# Shaping a minibinder against bacterial pantothenate synthetase

Target, pantothenate synthetase: MRMLLNIRIPHEPFNTLVRDGSVGDVISRILEAVKPEAVYFTEQNGGRGAVVIVDLNDPSQIPALAEPWFLMLNADCEFRVVMLPDDLKNAGLAQIGAKWK

Starting binder, 92 residues: SGEVLEKDPDVTVRYDPESKRAIIVVNADGLSKEEVLRIFREAFDRVKREAPDVERIMAVGFNSNGGAAGASRAFKTKEEAMDAIRRDMFGE

Predicted complex (target, then binder):
């Protein structure tokens, strides 16, 4: 199942990692562990953040996806289910709409 | 459990032989477009040389201004990967 992770990254330890030149190494370790489909670094509520697309098939996989962000960056991690256009197409939305007039 | 294939101030290259995935992270702060592209090209060549069984390469450009982009895709050729980097980082 495809999930969107909203990652909020506090200024520390990230500022320290930038100043000492180790931020790329830390990010690479996180990405190696999480194995995402895609990553976008972006603003999150006025701070540093990321949007991460992952595959999640069992709830027991959640620590493997979240703990690297928690432990290395003291980040917050929110999980959201997302749909591709085909997932929406296959949902039978017209039939649902007819039932709930 | 991955191996570090390259690590310097501007680039980290990691390879996980179990998943056959490689990760290239470039810190683009203070680098020109040409320098970034050269670093990525050299990193792809290193992955292909040192991990010839690689199945997937993720390339991420990062800067402290938050202008980073990455797509985890199976790049079959260096040319395809370099085109994606130009588009994602430089709007080409």
């Amino acid at each position: 199942m495809r999930m969107l992770l909203n990652i909020r990254i506090p200024h520390e330890p990230f500022n320290t990692l930038v100043r000492d030149g180790s931020v790329g190494d830390v990010i690479s370790r996180i990405l190696e562990a999480v194995k995402p489909e895609a990553v976008y670094f972006t603003e999150q509520n006025g701070g540093r953040g990321a949007v991460v697309i992952v595959d999640l098939n069992d709830p027991s996989q959640i620590p493997a996806l979240a703990e690297p962000w928690f432990l290395m960056l003291n980040a917050d991690c929110e999980f959201r289910v997302v749909m591709l256009p085909d997932d929406l197409k296959n949902a039978g939305l017209a039939q649902i709409g007819a039932k709930w007039k | 459990s991955g191996e570090v294939l390259e690590k310097d101030p501007d680039v980290t290259v990691r390879y996980d032989p179990e998943s056959k995935r490689a990760i290239i992270v470039v810190n683009a702060d203070g680098l020109s477009k040409e320098e970034v592209l050269r670093i990525f090209r050299e990193a792809f060549d290193r992955v292909k040389r040192e991990a010839p069984d690689v199945e997937r390469i993720m390339a991420v450009g990062f800067n402290s201004n938050g202008g980073a982009a990455g797509a985890s895709r199976a790049f079959k050729t260096k040319e395809e990967a370099m085109d994606a980097i130009r588009r994602d980082m430089f709007g080409e």

The site combines a helical surface, including target residues Val23 to Glu32, with a loop carrying Lys35 and a strand running from Glu37 to Glu43. The binder faces it mainly with a β-sheet. All structures and changes in binding here are computed predictions, unconfirmed by experiment.

Each step mutates the best design so far and is compared with it. Residues belong to the binder unless marked as the target's.

## The sheet across the site

Problem: What happens with tryptophan in place of Met58 and arginine in place of Ser72?

Solution: Predicted affinity falls sharply. Met58, in strand 4, lies against target Pro36, Ala38 and Val39, with Ser72 nearby. The larger side chains may crowd this edge, but the variant has no reliable docked structure to check.

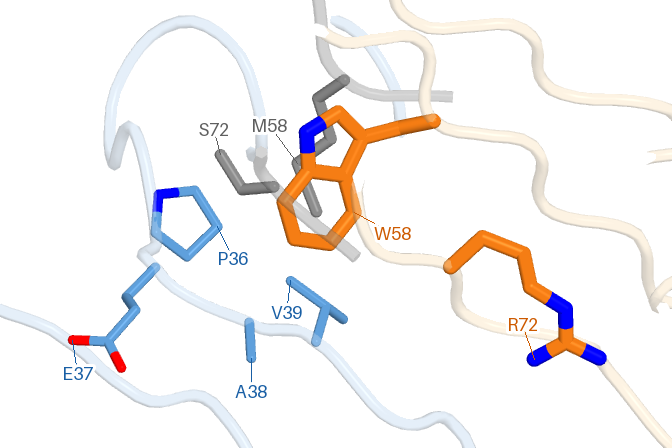
Tryptophan at 58 and arginine at 72 near target Pro36 to Val39, with old side chains gray, new ones orange and target residues blue. In every panel, a dashed line is a polar contact in that particular model; only those that persist from model to model count as bonds in the text.

Problem: How does the binder fare with lysine in place of both Ile23 and Ser72?

Solution: It comes out far behind in the prediction. Ile23, in strand 3, rests on target Ser28, Leu31 and Glu32. Burying a charge there could be costly, though the variant's placement is uncertain and either mutation may be responsible.

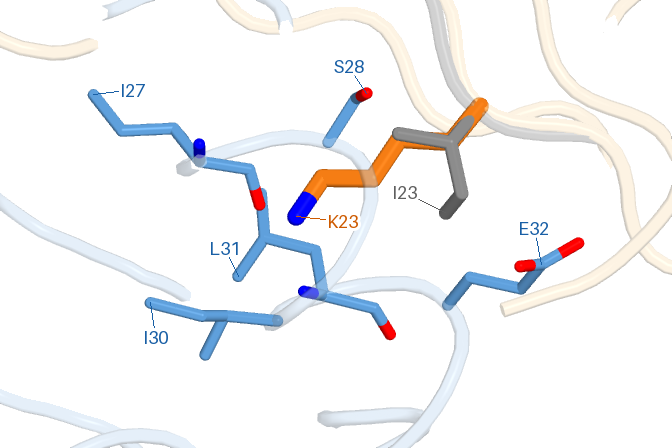
Lysine at 23, overlaid on the earlier pose, near target Ser28, Leu31 and Glu32.

Problem: What follows from glutamine in place of Arg14 and leucine in place of Phe62?

Solution: Predicted affinity falls steeply. Arg14, in strand 2, forms salt bridges with target Asp25 and Glu32, while Phe62 covers target Val23 and Ile27. The mutations remove a charge and an aromatic ring together, and no dependable complex emerges.

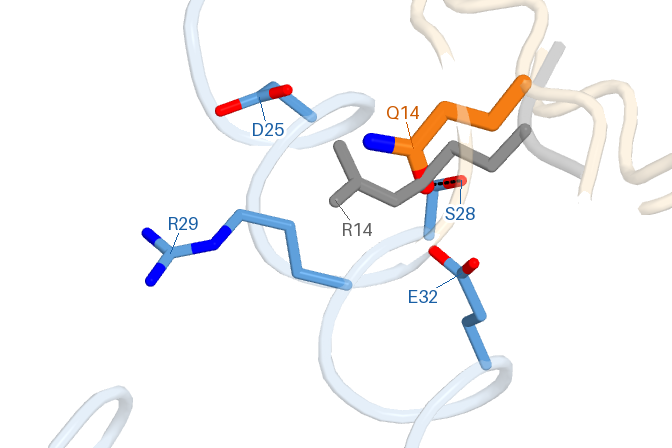
Glutamine at 14 near target Asp25 and Glu32.

Problem: What do valine in place of Thr12 and methionine in place of Gly66 do?

Solution: Predicted affinity rises, and both are kept. Val12 retains threonine's contacts with target Asp25 and Ser28 and adds target Gly24. In a loop, Met66 reaches target Arg48, whereas glycine only grazed target Phe41. Added nonpolar packing at either position could explain the gain.

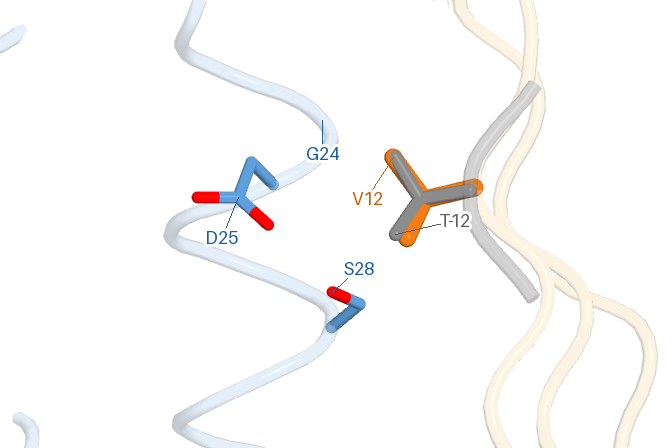
Valine at 12 near target Gly24, Asp25 and Ser28.

Problem: What about threonine in place of Val12, with tyrosine in place of Gly70?

Solution: This pair comes out behind in the prediction. Thr12 holds only target Ser28, giving up Gly24 and Asp25, and Tyr70 merely brushes target Phe41. That fits a preference for a nonpolar residue at 12, without separating the two mutations.

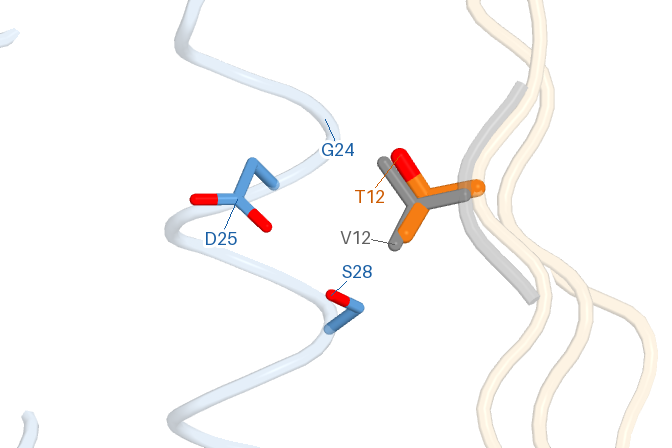
Threonine at 12 near target Gly24, Asp25 and Ser28.

Problem: What is the effect of glutamine in place of Asp16 and glutamate in place of Gly61?

Solution: Predicted affinity falls. Asp16's salt bridge to target Lys35 becomes a hydrogen bond, and Gln16 leans on target Glu32 while Arg14 loses its packing there. Position 61 makes no lasting target contact either way, so any cost from glutamate is probably indirect.

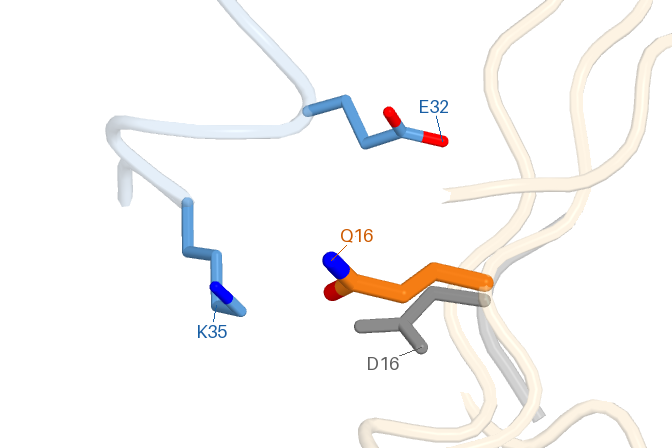
Glutamine at 16 near target Glu32 and Lys35.

## The target helices and neighbouring strand

Problem: Where do alanine in place of Val25 and glutamine in place of Ala71 leave the binder?

Solution: They leave it behind in the prediction. Val25, in strand 3, sits against target Gly24, Ile27 and Ser28, a patch that alanine hardly reaches. Gln71 meets target Tyr40, but that may not repay the lost nonpolar packing.

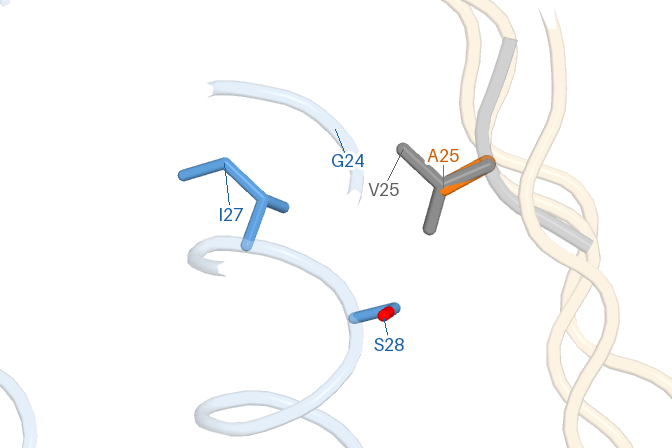
Alanine at 25 near target Gly24, Ile27 and Ser28.

Problem: What does phenylalanine in place of Asn27 do?

Solution: Predicted affinity rises, and Phe27 is carried forward. Asparagine only skims target Val23, whereas the ring lies against both target Val18 and Val23. Phe62 also gains contact with target Phe41. This single mutation probably succeeds by covering a hydrophobic patch.

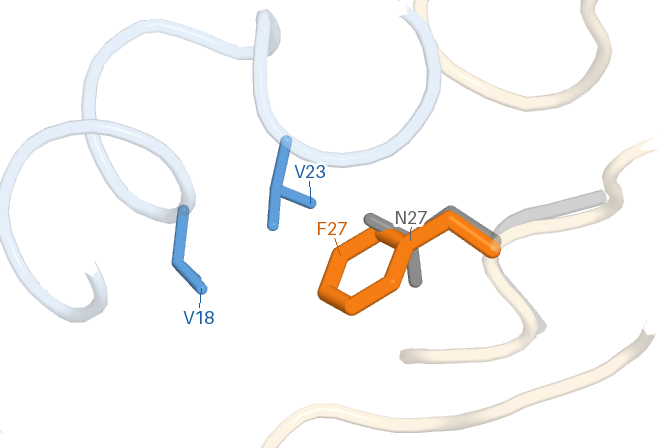
Phenylalanine at 27 near target Val18 and Val23.

Problem: How do leucine in place of Arg21 and arginine in place of Ala71 fare?

Solution: In the prediction, they come out behind. Leu21 touches target Lys35 just as arginine does. Ala71 by now rests on target Tyr40, while Arg71 only grazes it and target Glu37 and Ala38. The new charge finds no salt bridge to offset that apparent loss.

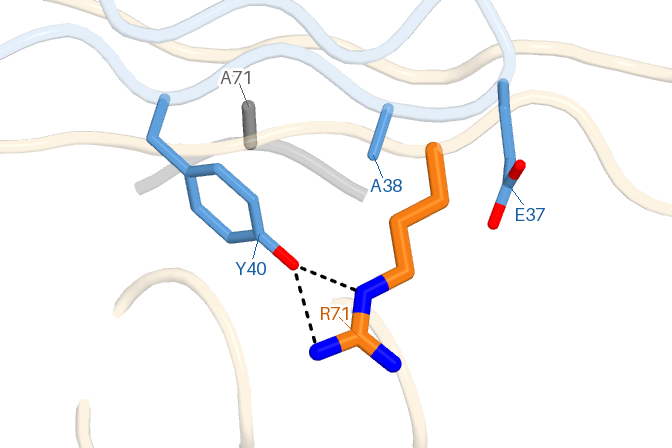
Arginine at 71 near target Glu37, Ala38 and Tyr40, with the earlier binder overlaid on the new pose.

Problem: What happens with glutamate in place of Lys7 and phenylalanine in place of Met89?

Solution: Predicted affinity falls a long way. Lys7, in strand 1, forms a salt bridge with target Asp25, and glutamate puts a like charge there instead. Leaving aside Phe89, which has no stable target contact but could act indirectly, repulsion is the likely cause. Val25, Phe27 and Phe62 also lose some packing.

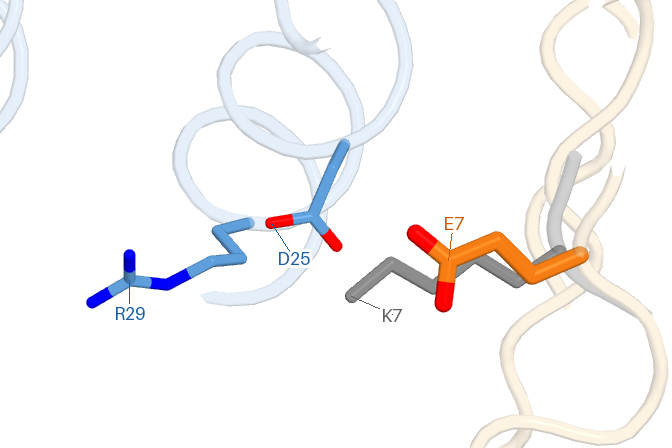
Glutamate at 7 near target Asp25 and Arg29.

Problem: What comes of threonine in place of Ile23 and tyrosine in place of Phe27?

Solution: The variant comes out behind in the prediction. Thr23 keeps target Leu31 but trades Glu32 for Ser28. Tyr27 keeps target Val23 but loses Val18, and Arg14's bridge to target Asp25 breaks. Either new hydroxyl may suit its nonpolar neighbours poorly.

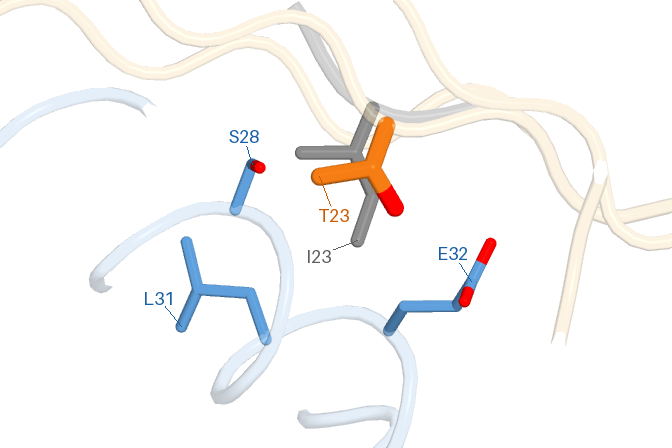
Threonine at 23 near target Ser28, Leu31 and Glu32.

## The binder's loops and margins

Problem: What is the result of tyrosine in place of Ser64?

Solution: Predicted affinity falls sharply. Ser64 nestles against target Val18, and its backbone hydrogen-bonds to target Arg48. Tyrosine loses that bond and only skims target Phe14 and Val18, while Met66 loses its contact with target Phe14. The ring seems too bulky for this loop's close fit.

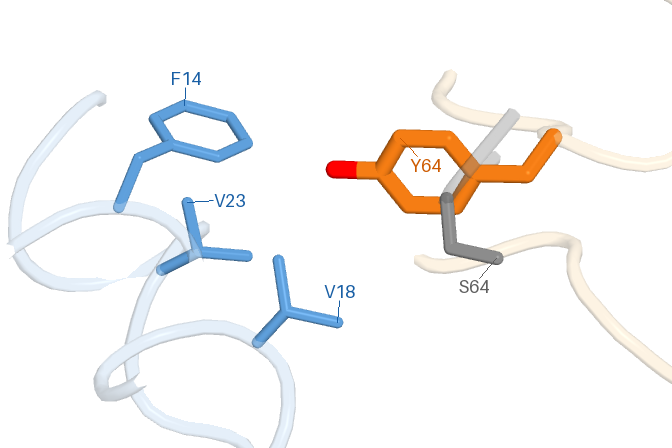
Tyrosine at 64 near target Phe14 and Val18, with the earlier binder overlaid on the new pose.

Problem: What about lysine in place of Glu3 and threonine in place of Asn63?

Solution: The pair comes out ahead in the prediction and is retained. Position 3 only grazes target Glu32 before and after, and position 63 makes no consistent target contact. Pro9 newly meets target Gly21. Reversing a charge near the target's glutamate might help, but the contacts do not explain the gain.

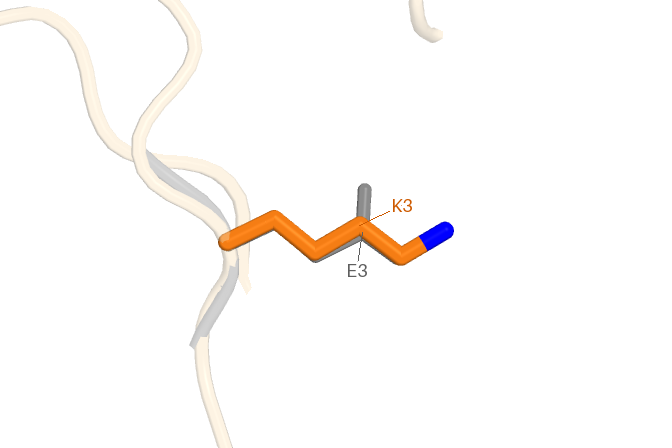
Lysine at 3, with no target residue close enough to draw.

## The helix face from target Gly24 to Glu32

Problem: How does histidine in place of Arg14 fare?

Solution: It lands far behind in the prediction. Arg14 bridges target Asp25 and Glu32, hydrogen-bonds to target Ser28 and lies along target Arg29 despite their like charges. Histidine, shorter and mostly neutral, sustains none of this. As a lone mutation, it isolates arginine's importance.

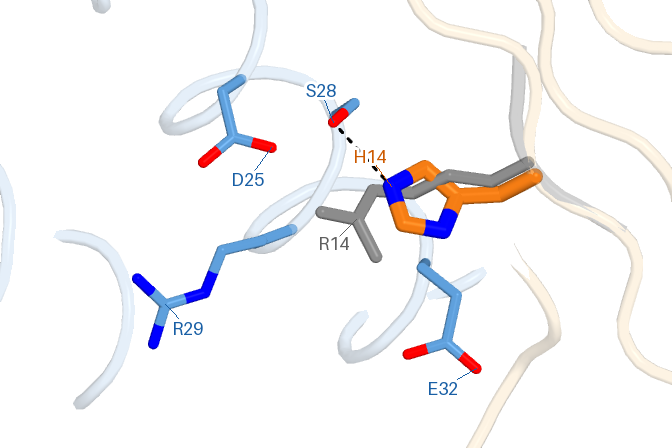
Histidine at 14 near target Asp25, Ser28, Arg29 and Glu32.

Problem: What follows from serine in place of Arg14 and leucine in place of Arg21?

Solution: Predicted affinity falls steeply. Ser14 scarcely reaches target Ser28 and forms neither salt bridge, while Leu21 preserves the contact with target Lys35. Given the histidine result, losing Arg14 is probably the main cost.

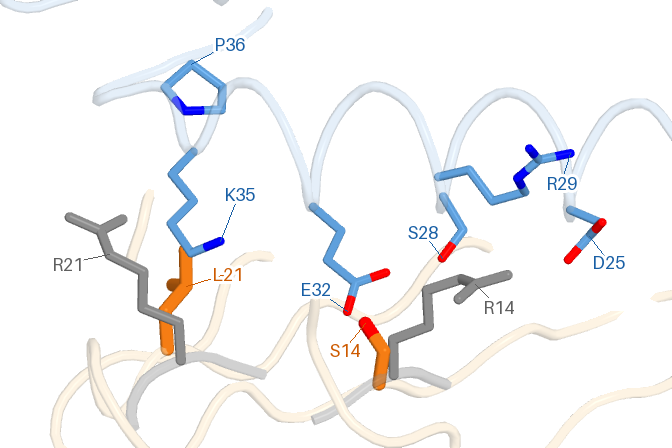
Serine at 14 and leucine at 21 near target Asp25, Ser28, Glu32 and Lys35.

Problem: What does arginine in place of Ile23 do?

Solution: Predicted affinity falls by a large margin. Arg23 keeps isoleucine's contacts with target Leu31 and Glu32 and adds a hydrogen bond to that leucine's backbone. However, Asp16 and Arg21 both lose their hold on target Lys35. Together with the lysine and threonine variants, this suggests that position 23 prefers a compact hydrophobic side chain.

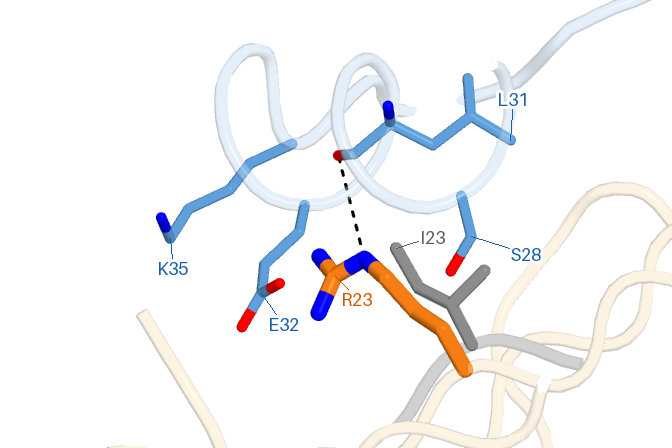
Arginine at 23 near target Leu31, Glu32 and Lys35.

Problem: What happens with tyrosine in place of Arg14 and methionine in place of Arg56?

Solution: The design comes out far behind in the prediction. Its position on the target is too uncertain to read contacts from. Arg56 has no steady contact to lose, so suspicion falls on position 14, where tyrosine cannot supply the positive charge.

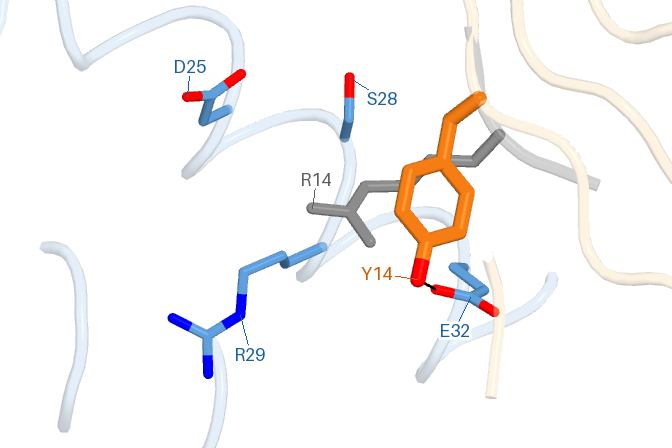
Tyrosine at 14 near target Asp25 and Glu32.

Problem: What is the effect of leucine in place of Val25 and methionine in place of Gly70?

Solution: Predicted affinity rises, and both are kept. Leu25 covers the same target Gly24, Ile27 and Ser28 as valine, perhaps more fully, while Met70 only brushes target Val39. Met58 gains packing on target Val39 and Arg73 on target Ala38, although Asp16's salt bridge and some Val60 and Phe62 contacts disappear. Neither mutation can be credited alone.

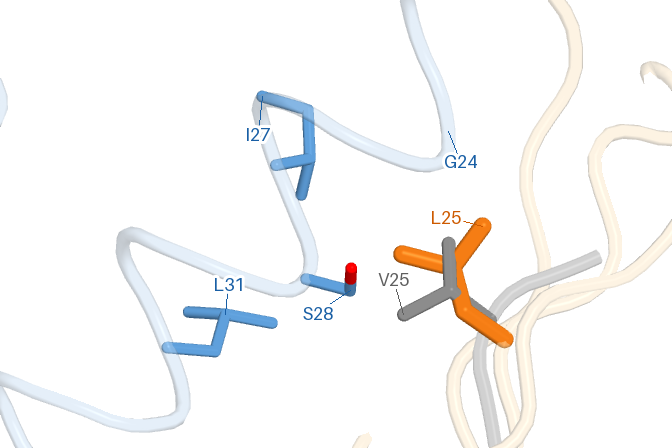
Leucine at 25 near target Gly24, Ile27, Ser28 and Leu31.

## What this target wants

The best design overall carries Lys3, Val12, Leu25, Phe27, Thr63, Met66 and Met70. It comes out far ahead of the start in the prediction, with a confidently modelled interface.

Final binder: SGKVLEKDPDVVVRYDPESKRAIILVFADGLSKEEVLRIFREAFDRVKREAPDVERIMAVGFTSNMGAAMASRAFKTKEEAMDAIRRDMFGE

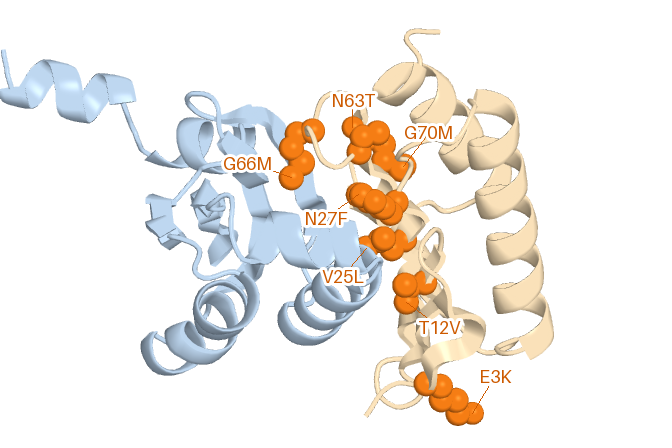
The whole final complex, with the target pale blue, the binder pale orange and side chains that differ from the start as orange spheres.

The predictions favor positive charge facing the target's acidic helix residues. Arg14 spans target Asp25 and Glu32, and Lys7 adds a second partner for that aspartate.

They also favor hydrophobic side chains along the helices: Phe27 over target Val18 and Val23, Ile23 on target Leu31 and, with evidence only from paired mutations, Val12 and Leu25 around target Gly24. Along the target strand, Met58, Phe62 and Met66 supply nonpolar packing, and Ser72 pairs backbone to backbone with target Val39. Position 64 appears to need a small residue that preserves the hydrogen bond to target Arg48.

The predictions disfavor replacing Arg14, placing a charge at 23 or adding bulk at 64. Less certainly, they argue against an acid at 7, shrinking 25, hydroxyl groups at 23 or 27, and long polar or charged side chains at 71 and 72.